The target was a protein from Chaetothyriales fungi, annotated as containing a cleavage/polyadenylation specificity factor A subunit N-terminal domain. The sequence used may be just one domain of it.

Target sequence: MSNSIPSLILYGPTGDGSLYTVDQANNRCVLFSSKVNESKPQLQMYRIVQGGLLQPLGTAAISSLSGSTVISIHGQEIKMKIKYESLTPTKSFTCPAGVMTWRSTSWGNGMELWDQAGVKLARYVYLKLSGDPKLEIFVPLNDMLLDLVVTAAVSLLVDDKKSLNIVAEVLGAA

Its site brought together a short helical turn from Ser64 to Ser66, a loop carrying Tyr84, Ser86, Leu87 and Pro89, and the C-terminal helix, running from Lys162 past Val170. The target's Glu38 and Lys40 lay in another nearby loop. The starting design was a 64-residue minibinder that met this surface with two helices.

Starting binder: MSLEEAIDKQIELGEEIEKLWKKQKKLKKNKGSKEFKETTYKLAYLLMRYAGNLAYIISLIKNQ

The two are predicted to dock like this:
């Protein structure tokens, strides 16, 4: 239904943690960088500033199997929590722009972000056989909200990888 | 058990699993120990309970 043309497409994180857009000449422009840590906060996000320098942007502390993520960004704490209100779990958070909810895509290969008015803001497809994860932003977002949405999106991927790692380690040790 | 109670249990199971997983990681230097083996067995059991409780939650949602 909401298959409008995205206002921004980001790819990643890549293997080195970069998130990039592609310009009209097919050149990659790295806009964000991510670092994944074993202990909380498992996600550290950076914005790429002039000269290629990394400016700290925010963090995500992920409790994978209890479904809680605390995003620290722009001096705020944003709590994202799992909700069991439909056949597939959702994740919701409240920010200055209102209540936002991540829902599974129809193919189950990612998550879509919806605002409280029912407007689809973004889609993050990250369960792919090939290619970088793809984050489509469907409406213009101010810089602060964009930063939050990107951080929250990457935290979903990190959360899924952590959950799988827990299961693999337990089964491997048994 | 009500839907609300099952959801609370799901959250509690997730917290307990993650806590014991951190304990198991600290015990990995002594993989042959009784404590490591008991922790690993309990984690496997809790993961099965976690999966089963999720299926139960889904069934309750379907029957609403």
């Amino acid at each position: 239904m909401s298959n409008s043309i995205p206002s921004l497409i980001l790819y990643g994180p890549t293997g080195d943690g970069s998130l990039y857009t592609v310009d009209q000449a097919n050149n990659r422009c790295v806009l964000f960088s991510s670092k994944v840590n074993e202990s909380k906060p498992q996600l550290q996000m950076y914005r790429i500033v002039q000269g290629g320098l990394l400016q700290p942007l925010g963090t995500a502390a992920i409790s994978s199997l209890s479904g809680s993520t605390v995003i620290s960004i722009h001096g705020q704490e944003i709590k994202m929590k799992i909700k069991y209100e439909s056949l597939t779990p959702t994740k919701s958070f409240t920010c200055p722009a209102g209540v936002m909810t991540w829902r599974s895509t129809s193919w189950g290969n990612g998550m879509e972000l919806w605002d409280q008015a029912g407007v689809k803001l973004a889609r993050y497809v990250y369960l792919k056989l090939s290619g970088d994860p793809k984050l489509e932003i469907f409406v213009p977002l101010n810089d602060m909200l964009l930063d939050l949405v990107v951080t929250a999106a990457v935290s979903l991927l990190v959360d899924d990888k952590k959950s799988l790692n827990i299961v693999a380690e337990v089964l491997g040790a048994a | 058990m009500s839907l609300e109670e099952a959801i609370d249990k799901q959250i509690e199971l997730g917290e307990e699993i993650e806590k014991l997983w951190k304990k198991q990681k600290k015990l990995k230097k002594n993989k042959g120990s009784k404590e490591f083996k008991e922790t690993t067995y309990k984690l496997a059991y809790l993961l099965m309970r976690y999966a089963g409780n999720l299926a139960y939650i889904i069934s309750l949602i379907k029957n609403q």

All structures and outcomes here were computed, with predicted complexes judged at their interface, and none was measured. Each design made one replacement in the incumbent, the best binder up to that point, and was compared with it.

The first design put arginine in place of Glu18, on the binder's first helix. The glutamate had rested against the target's Ser63, hydrogen-bonded to the backbone of Ser64 and formed a salt bridge with Lys162. This design scored below the incumbent, and its position on the target could not be predicted reliably. Arginine probably failed to stand in for the carboxylate, which could both accept a backbone hydrogen bond and pair with a positive lysine.

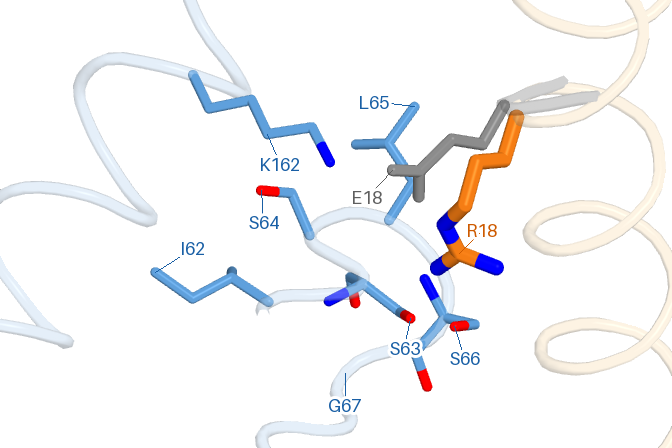
Arginine (orange, as for all new side chains) in place of Glu18 (gray, as for all old ones), overlaid on the earlier pose near target Ser63, Ser64 and Lys162 (blue). Throughout, dashed lines are the polar contacts of just the one model drawn; some don't hold up in repeat predictions, and the text doesn't count them.

Next came proline in place of Gly14, a first-helix residue that only grazed the target's Leu65 and Ser66. It scored below the incumbent, with no dependable docking. Proline adds bulk where there may have been room only for glycine, and its lack of an amide hydrogen could also have distorted the helix.

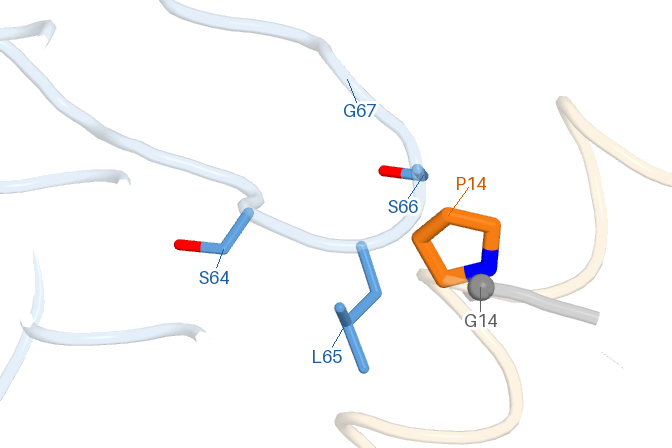
Proline in place of Gly14, overlaid on the earlier pose beside target Leu65 and Ser66.

One position along, histidine went in place of Glu15, which had lain against the target's Ser66. The result scored below the incumbent, and the modelled arrangement was uncertain. A rigid ring may have suited this small polar neighbor less well than a flexible, charged side chain.

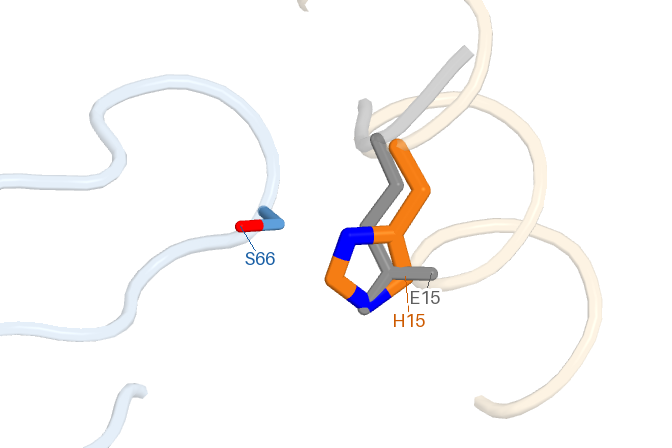
Histidine in place of Glu15, overlaid on the earlier pose with target Ser66.

Near the start of the first helix, leucine was tried in place of Ile7, which had leaned on the target's Tyr84. This scored below the incumbent and yielded no trustworthy pose. The two side chains have the same size and similar hydrophobicity, so isoleucine's branch close to the backbone may have mattered to the fit against the ring.

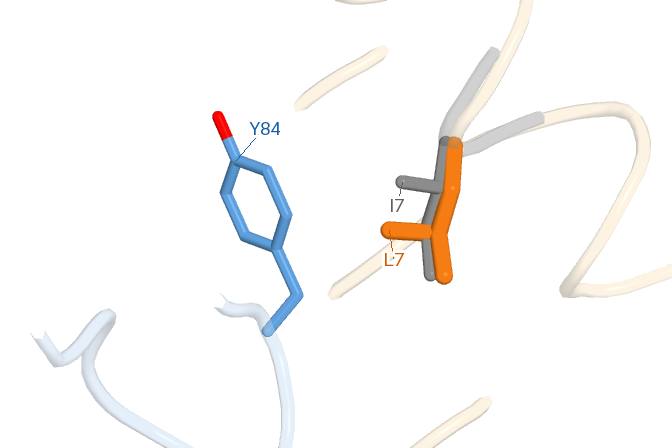
Leucine in place of Ile7, with target Tyr84.

Another design had phenylalanine in place of Trp21. The tryptophan had spread across Lys162, Ile166 and Glu169 on the target's C-terminal helix and hydrogen-bonded to Glu169. It scored below the incumbent, and the prediction left its placement in doubt. Phenylalanine offers a smaller face and has no ring NH to donate to a carboxylate, and either loss could have been responsible.

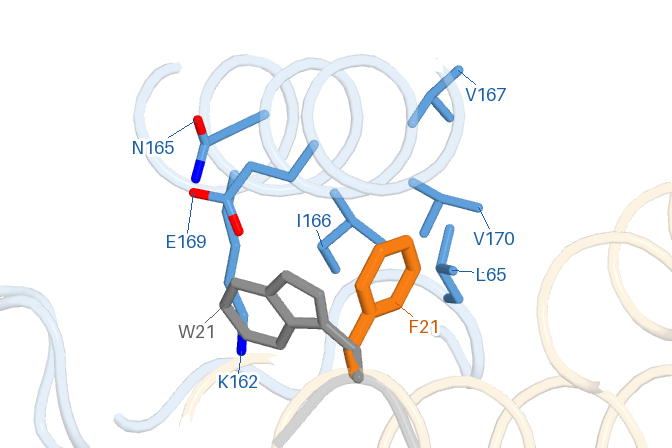
Phenylalanine in place of Trp21, overlaid on the earlier pose near target Lys162, Ile166 and Glu169.

On the binder's second helix, leucine went in place of Tyr50, which had nestled against the target's Leu65 and hydrogen-bonded to its backbone. The design scored below the incumbent, without a reliable model of the complex. Leucine's side chain cannot make that bond, and it probably could not reproduce the fit of the long, flat ring either.

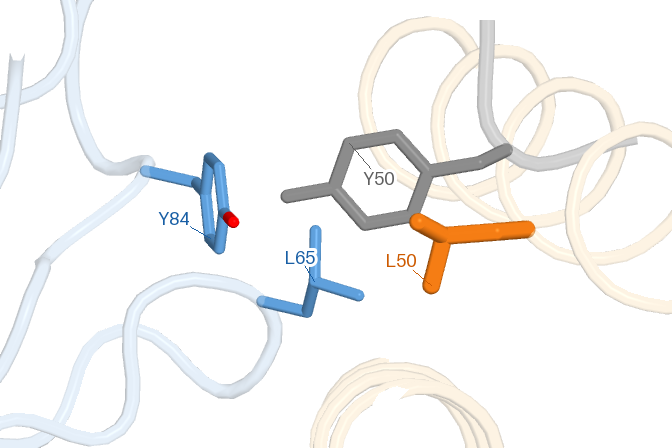
Leucine in place of Tyr50, with target Leu65 and Tyr84.

Phenylalanine was then tried in place of Glu15, the binder's contact with target Ser66. It scored below the incumbent, and no convincing pose emerged. Histidine and phenylalanine differ in polarity, yet both bring a ring and remove the negative charge, so one of those shared features was the likelier cause.

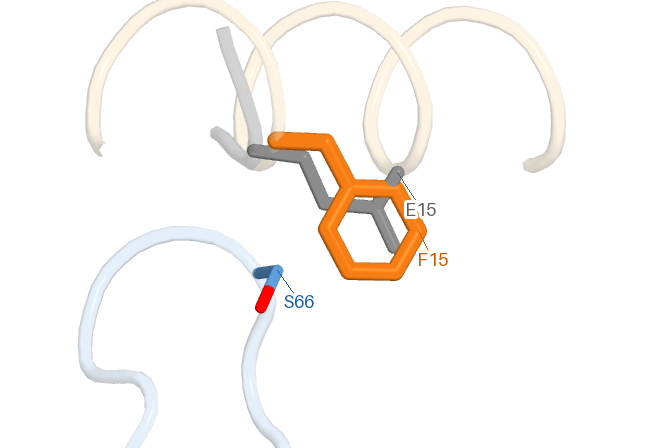
Phenylalanine in place of Glu15, overlaid on the earlier pose with target Ser66.

The next design put leucine in place of Ala44, a second-helix residue just within reach of the target's Val170. It scored above the incumbent and took over that role, so Leu44 was carried forward. The leucine lightly brushed both Val170 and Leu171 of the target. A larger nonpolar side chain plausibly covered more of this hydrophobic stretch, although such faint contacts were only a partial explanation.

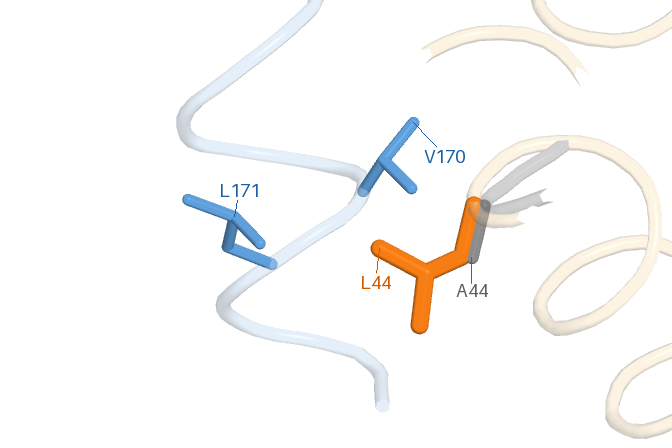
Leucine in place of Ala44, with target Val170 and Leu171.

With Leu44 present, valine went in place of Ile17, a first-helix residue that had sat against the target's Leu65. This version scored below the incumbent. Valine still reached Leu65, but with one carbon fewer it presumably filled the space less completely.

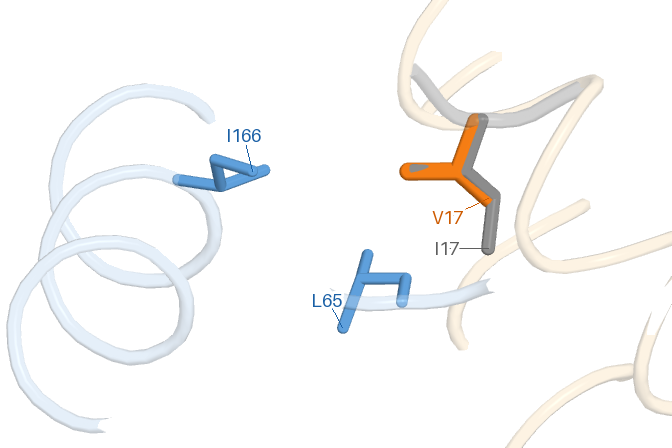
Valine in place of Ile17, with target Leu65 and Ile166.

Then came serine in place of Gly14, which had made only glancing contact with target Leu65 and Ser66. The design scored far below the incumbent and could not be placed on the target with confidence. Serine is small and lacks proline's backbone constraint, which suggested that simple crowding was a problem for both. The glycine's sparse contacts may have concealed a very close approach to the target.

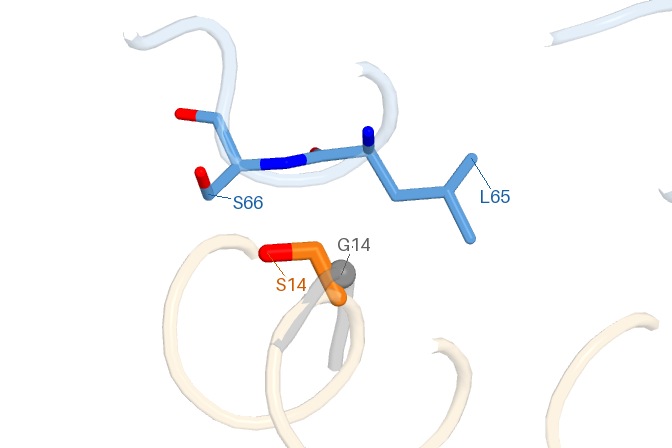
Serine in place of Gly14, with target Leu65 and Ser66.

In the second helix, glutamate was put in place of Leu47, which had pressed against the target's Val167 and Val170. It scored far below the incumbent, and its docking was unresolved. Valine side chains offer a carboxylate nothing in exchange for the water it sheds, so the replacement probably traded hydrophobic contact for an unsatisfied charge.

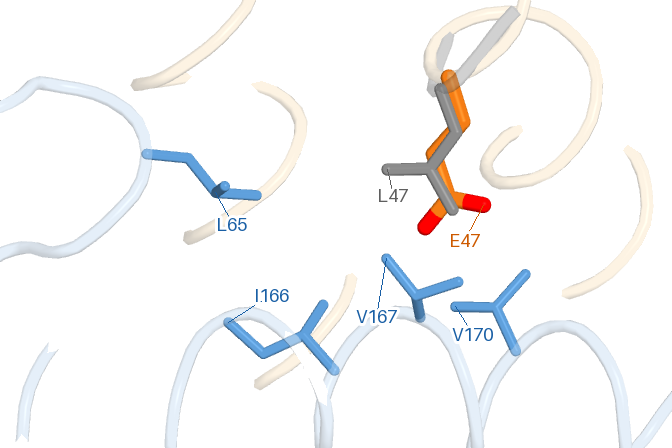
Glutamate in place of Leu47, overlaid on the earlier pose near target Val167 and Val170.

Another design used arginine in place of Tyr50, whose contacts had been with target Leu65 and its backbone. This scored below the incumbent. Arginine kept both the packing and the backbone hydrogen bond, and the binder's Glu18 gained contact with Leu65 and a hydrogen bond to its backbone. The contacts therefore did not explain the drop. Taken with the leucine result, it hinted that the rigid aromatic ring mattered as well as the bond.

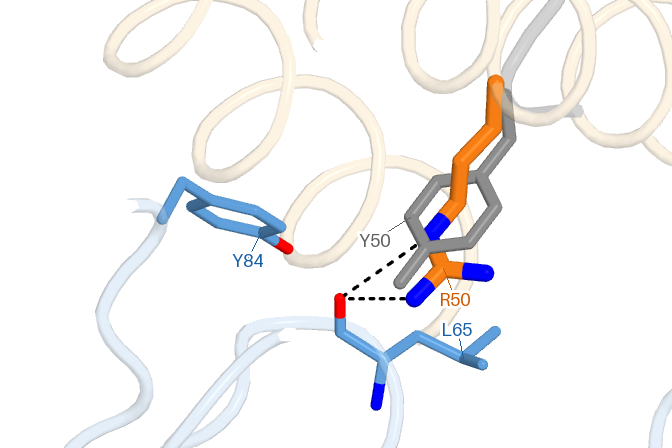
Arginine in place of Tyr50, with target Leu65 and Tyr84.

Aspartate followed, in place of Glu18, which in the incumbent linked the backbone of target Ser64 with the charge of Lys162. The design scored far below the incumbent and gave no credible pose. Aspartate keeps the negative charge but is one methylene shorter, so the carboxylate apparently needed glutamate's reach to serve both partners.

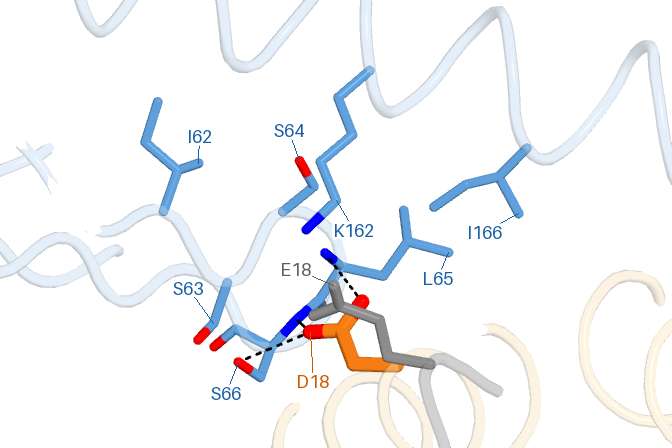
Aspartate in place of Glu18, near target Ser64 and Lys162.

Farther along the second helix, phenylalanine went in place of Leu54, which had rested on the target's Tyr84. This one scored above the incumbent, and Phe54 was kept alongside Leu44. The ring held on to Tyr84 and extended to target Pro89, while the binder's Ile58 gained contact with target Leu87. Aromatic rings sit well against both tyrosine and proline, and the broader side chain probably gave a fuller fit to this loop.

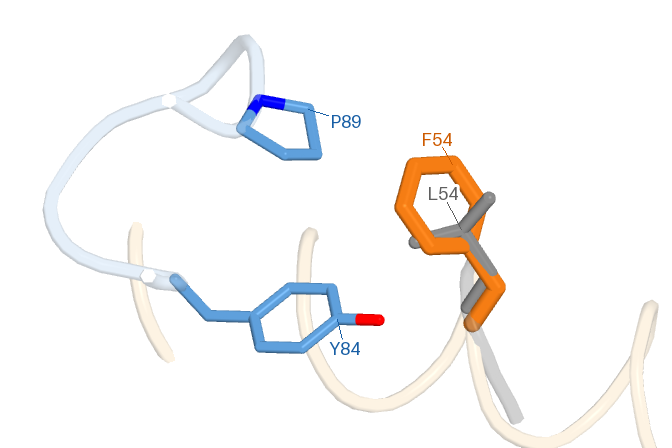
Phenylalanine in place of Leu54, with target Tyr84 and Pro89.

The following design had lysine in place of Tyr41, a second-helix residue with no consistent contact with the target. It scored above the incumbent, so Lys41 joined the retained replacements. Lysine made no lasting contact either, leaving the gain unexplained by the interface. An indirect effect on the binder's helix or surface charge was possible, but speculative.

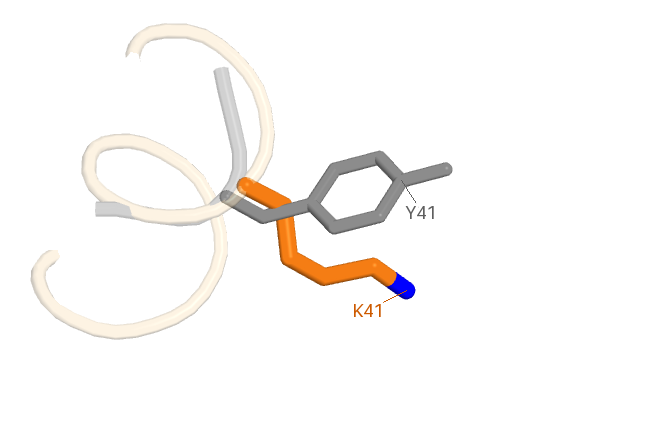
Lysine in place of Tyr41, with no target residue close enough to be drawn.

Back on the first helix, asparagine was tried in place of Gln10, which had lain against the target's Tyr84. The result scored far below the incumbent. Asparagine only skimmed Tyr84 and Leu65 of the target. Since the amide group was preserved, the likely loss was the length needed to settle against the tyrosine.

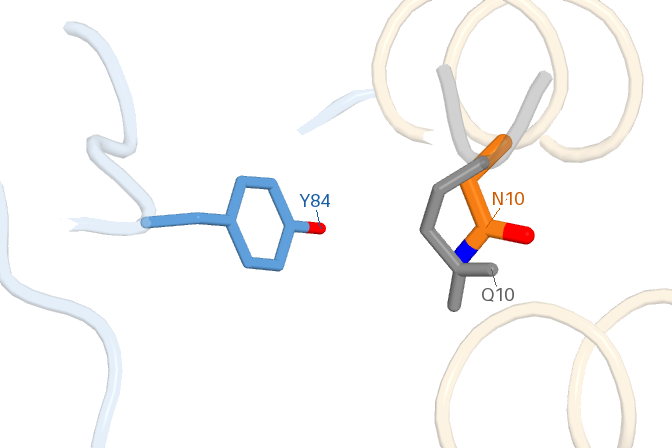
Asparagine in place of Gln10, with target Tyr84.

Tryptophan was put in place of Gly14, at the point where the binder grazed target Leu65 and Ser66. It scored far below the incumbent, with an unreliable predicted complex. Together with proline and serine, this pointed to a spot with too little room for a side chain.

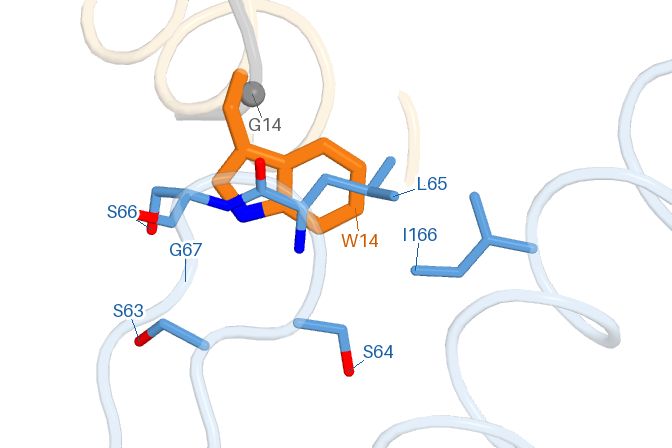
Tryptophan in place of Gly14, overlaid on the earlier pose near target Ser64, Leu65 and Ser66.

Tryptophan was also tried in place of Glu18, the partner of the target's Ser64 backbone and Lys162. This design scored far below the incumbent, and its orientation remained uncertain. A bulky neutral ring cannot form the salt bridge, and extra surface evidently did not make up for the carboxylate.

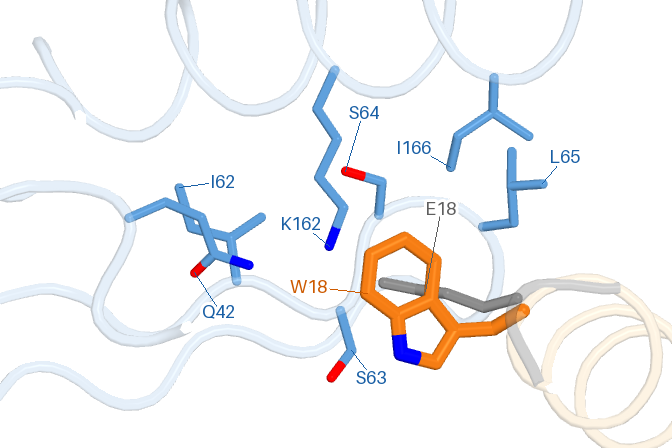
Tryptophan in place of Glu18, overlaid on the earlier pose near target Ser63, Ser64 and Lys162.

Alanine in place of Glu18 removed the group that had bonded to the target's Ser64 backbone and paired with Lys162. It scored far below the incumbent and produced no dependable pose. Alanine is unlikely to clash and favors helices, so the lost interactions were the simplest explanation, and one that also fitted arginine, aspartate and tryptophan.

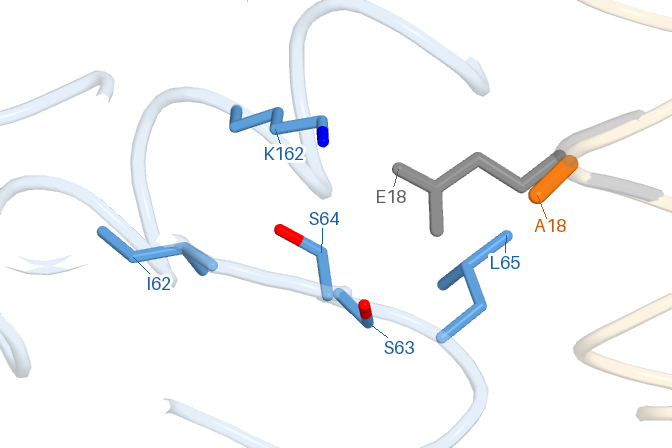
Alanine in place of Glu18, overlaid on the earlier pose near target Ser64 and Lys162.

The best design overall thus had leucine in place of Ala44, phenylalanine in place of Leu54 and lysine in place of Tyr41, all on the second helix. It scored far above the starting design, and its interface was predicted with confidence. In that model, Leu44 sat against the target's Val170 and Ala174.

Final binder: MSLEEAIDKQIELGEEIEKLWKKQKKLKKNKGSKEFKETTKKLLYLLMRYAGNFAYIISLIKNQ

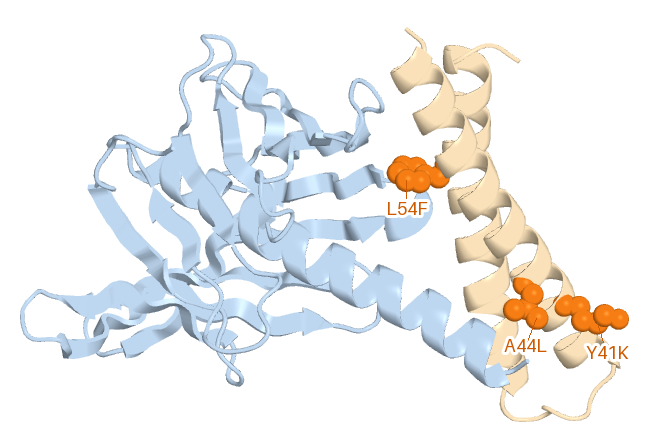
The whole final complex, with the target pale blue, the binder pale orange and the side chains that differ from the start as orange spheres.

For this target, the predictions favored a closely fitted first helix. They called for glutamate at binder position 18 to span the target's Ser64 backbone and Lys162, tryptophan at 21 to cover Ile166 and bond to Glu169, and glycine at 14 beside Leu65 and Ser66. The binder's Ile17 and Tyr50 were preferred against target Leu65, and its Ile7 and Gln10 against Tyr84.

On the second helix, the predictions favored hydrophobic coverage, with leucines at binder positions 44 and 47 over the target's Val170 and phenylalanine at 54 against Tyr84 and Pro89. Lysine was preferred to tyrosine at 41 for no evident contact reason. They argued against adding a side chain at binder position 14, a ring at 15 or a negative charge at 47, and against shortening the residues at 10, 17 and 18, even when the chemistry stayed the same.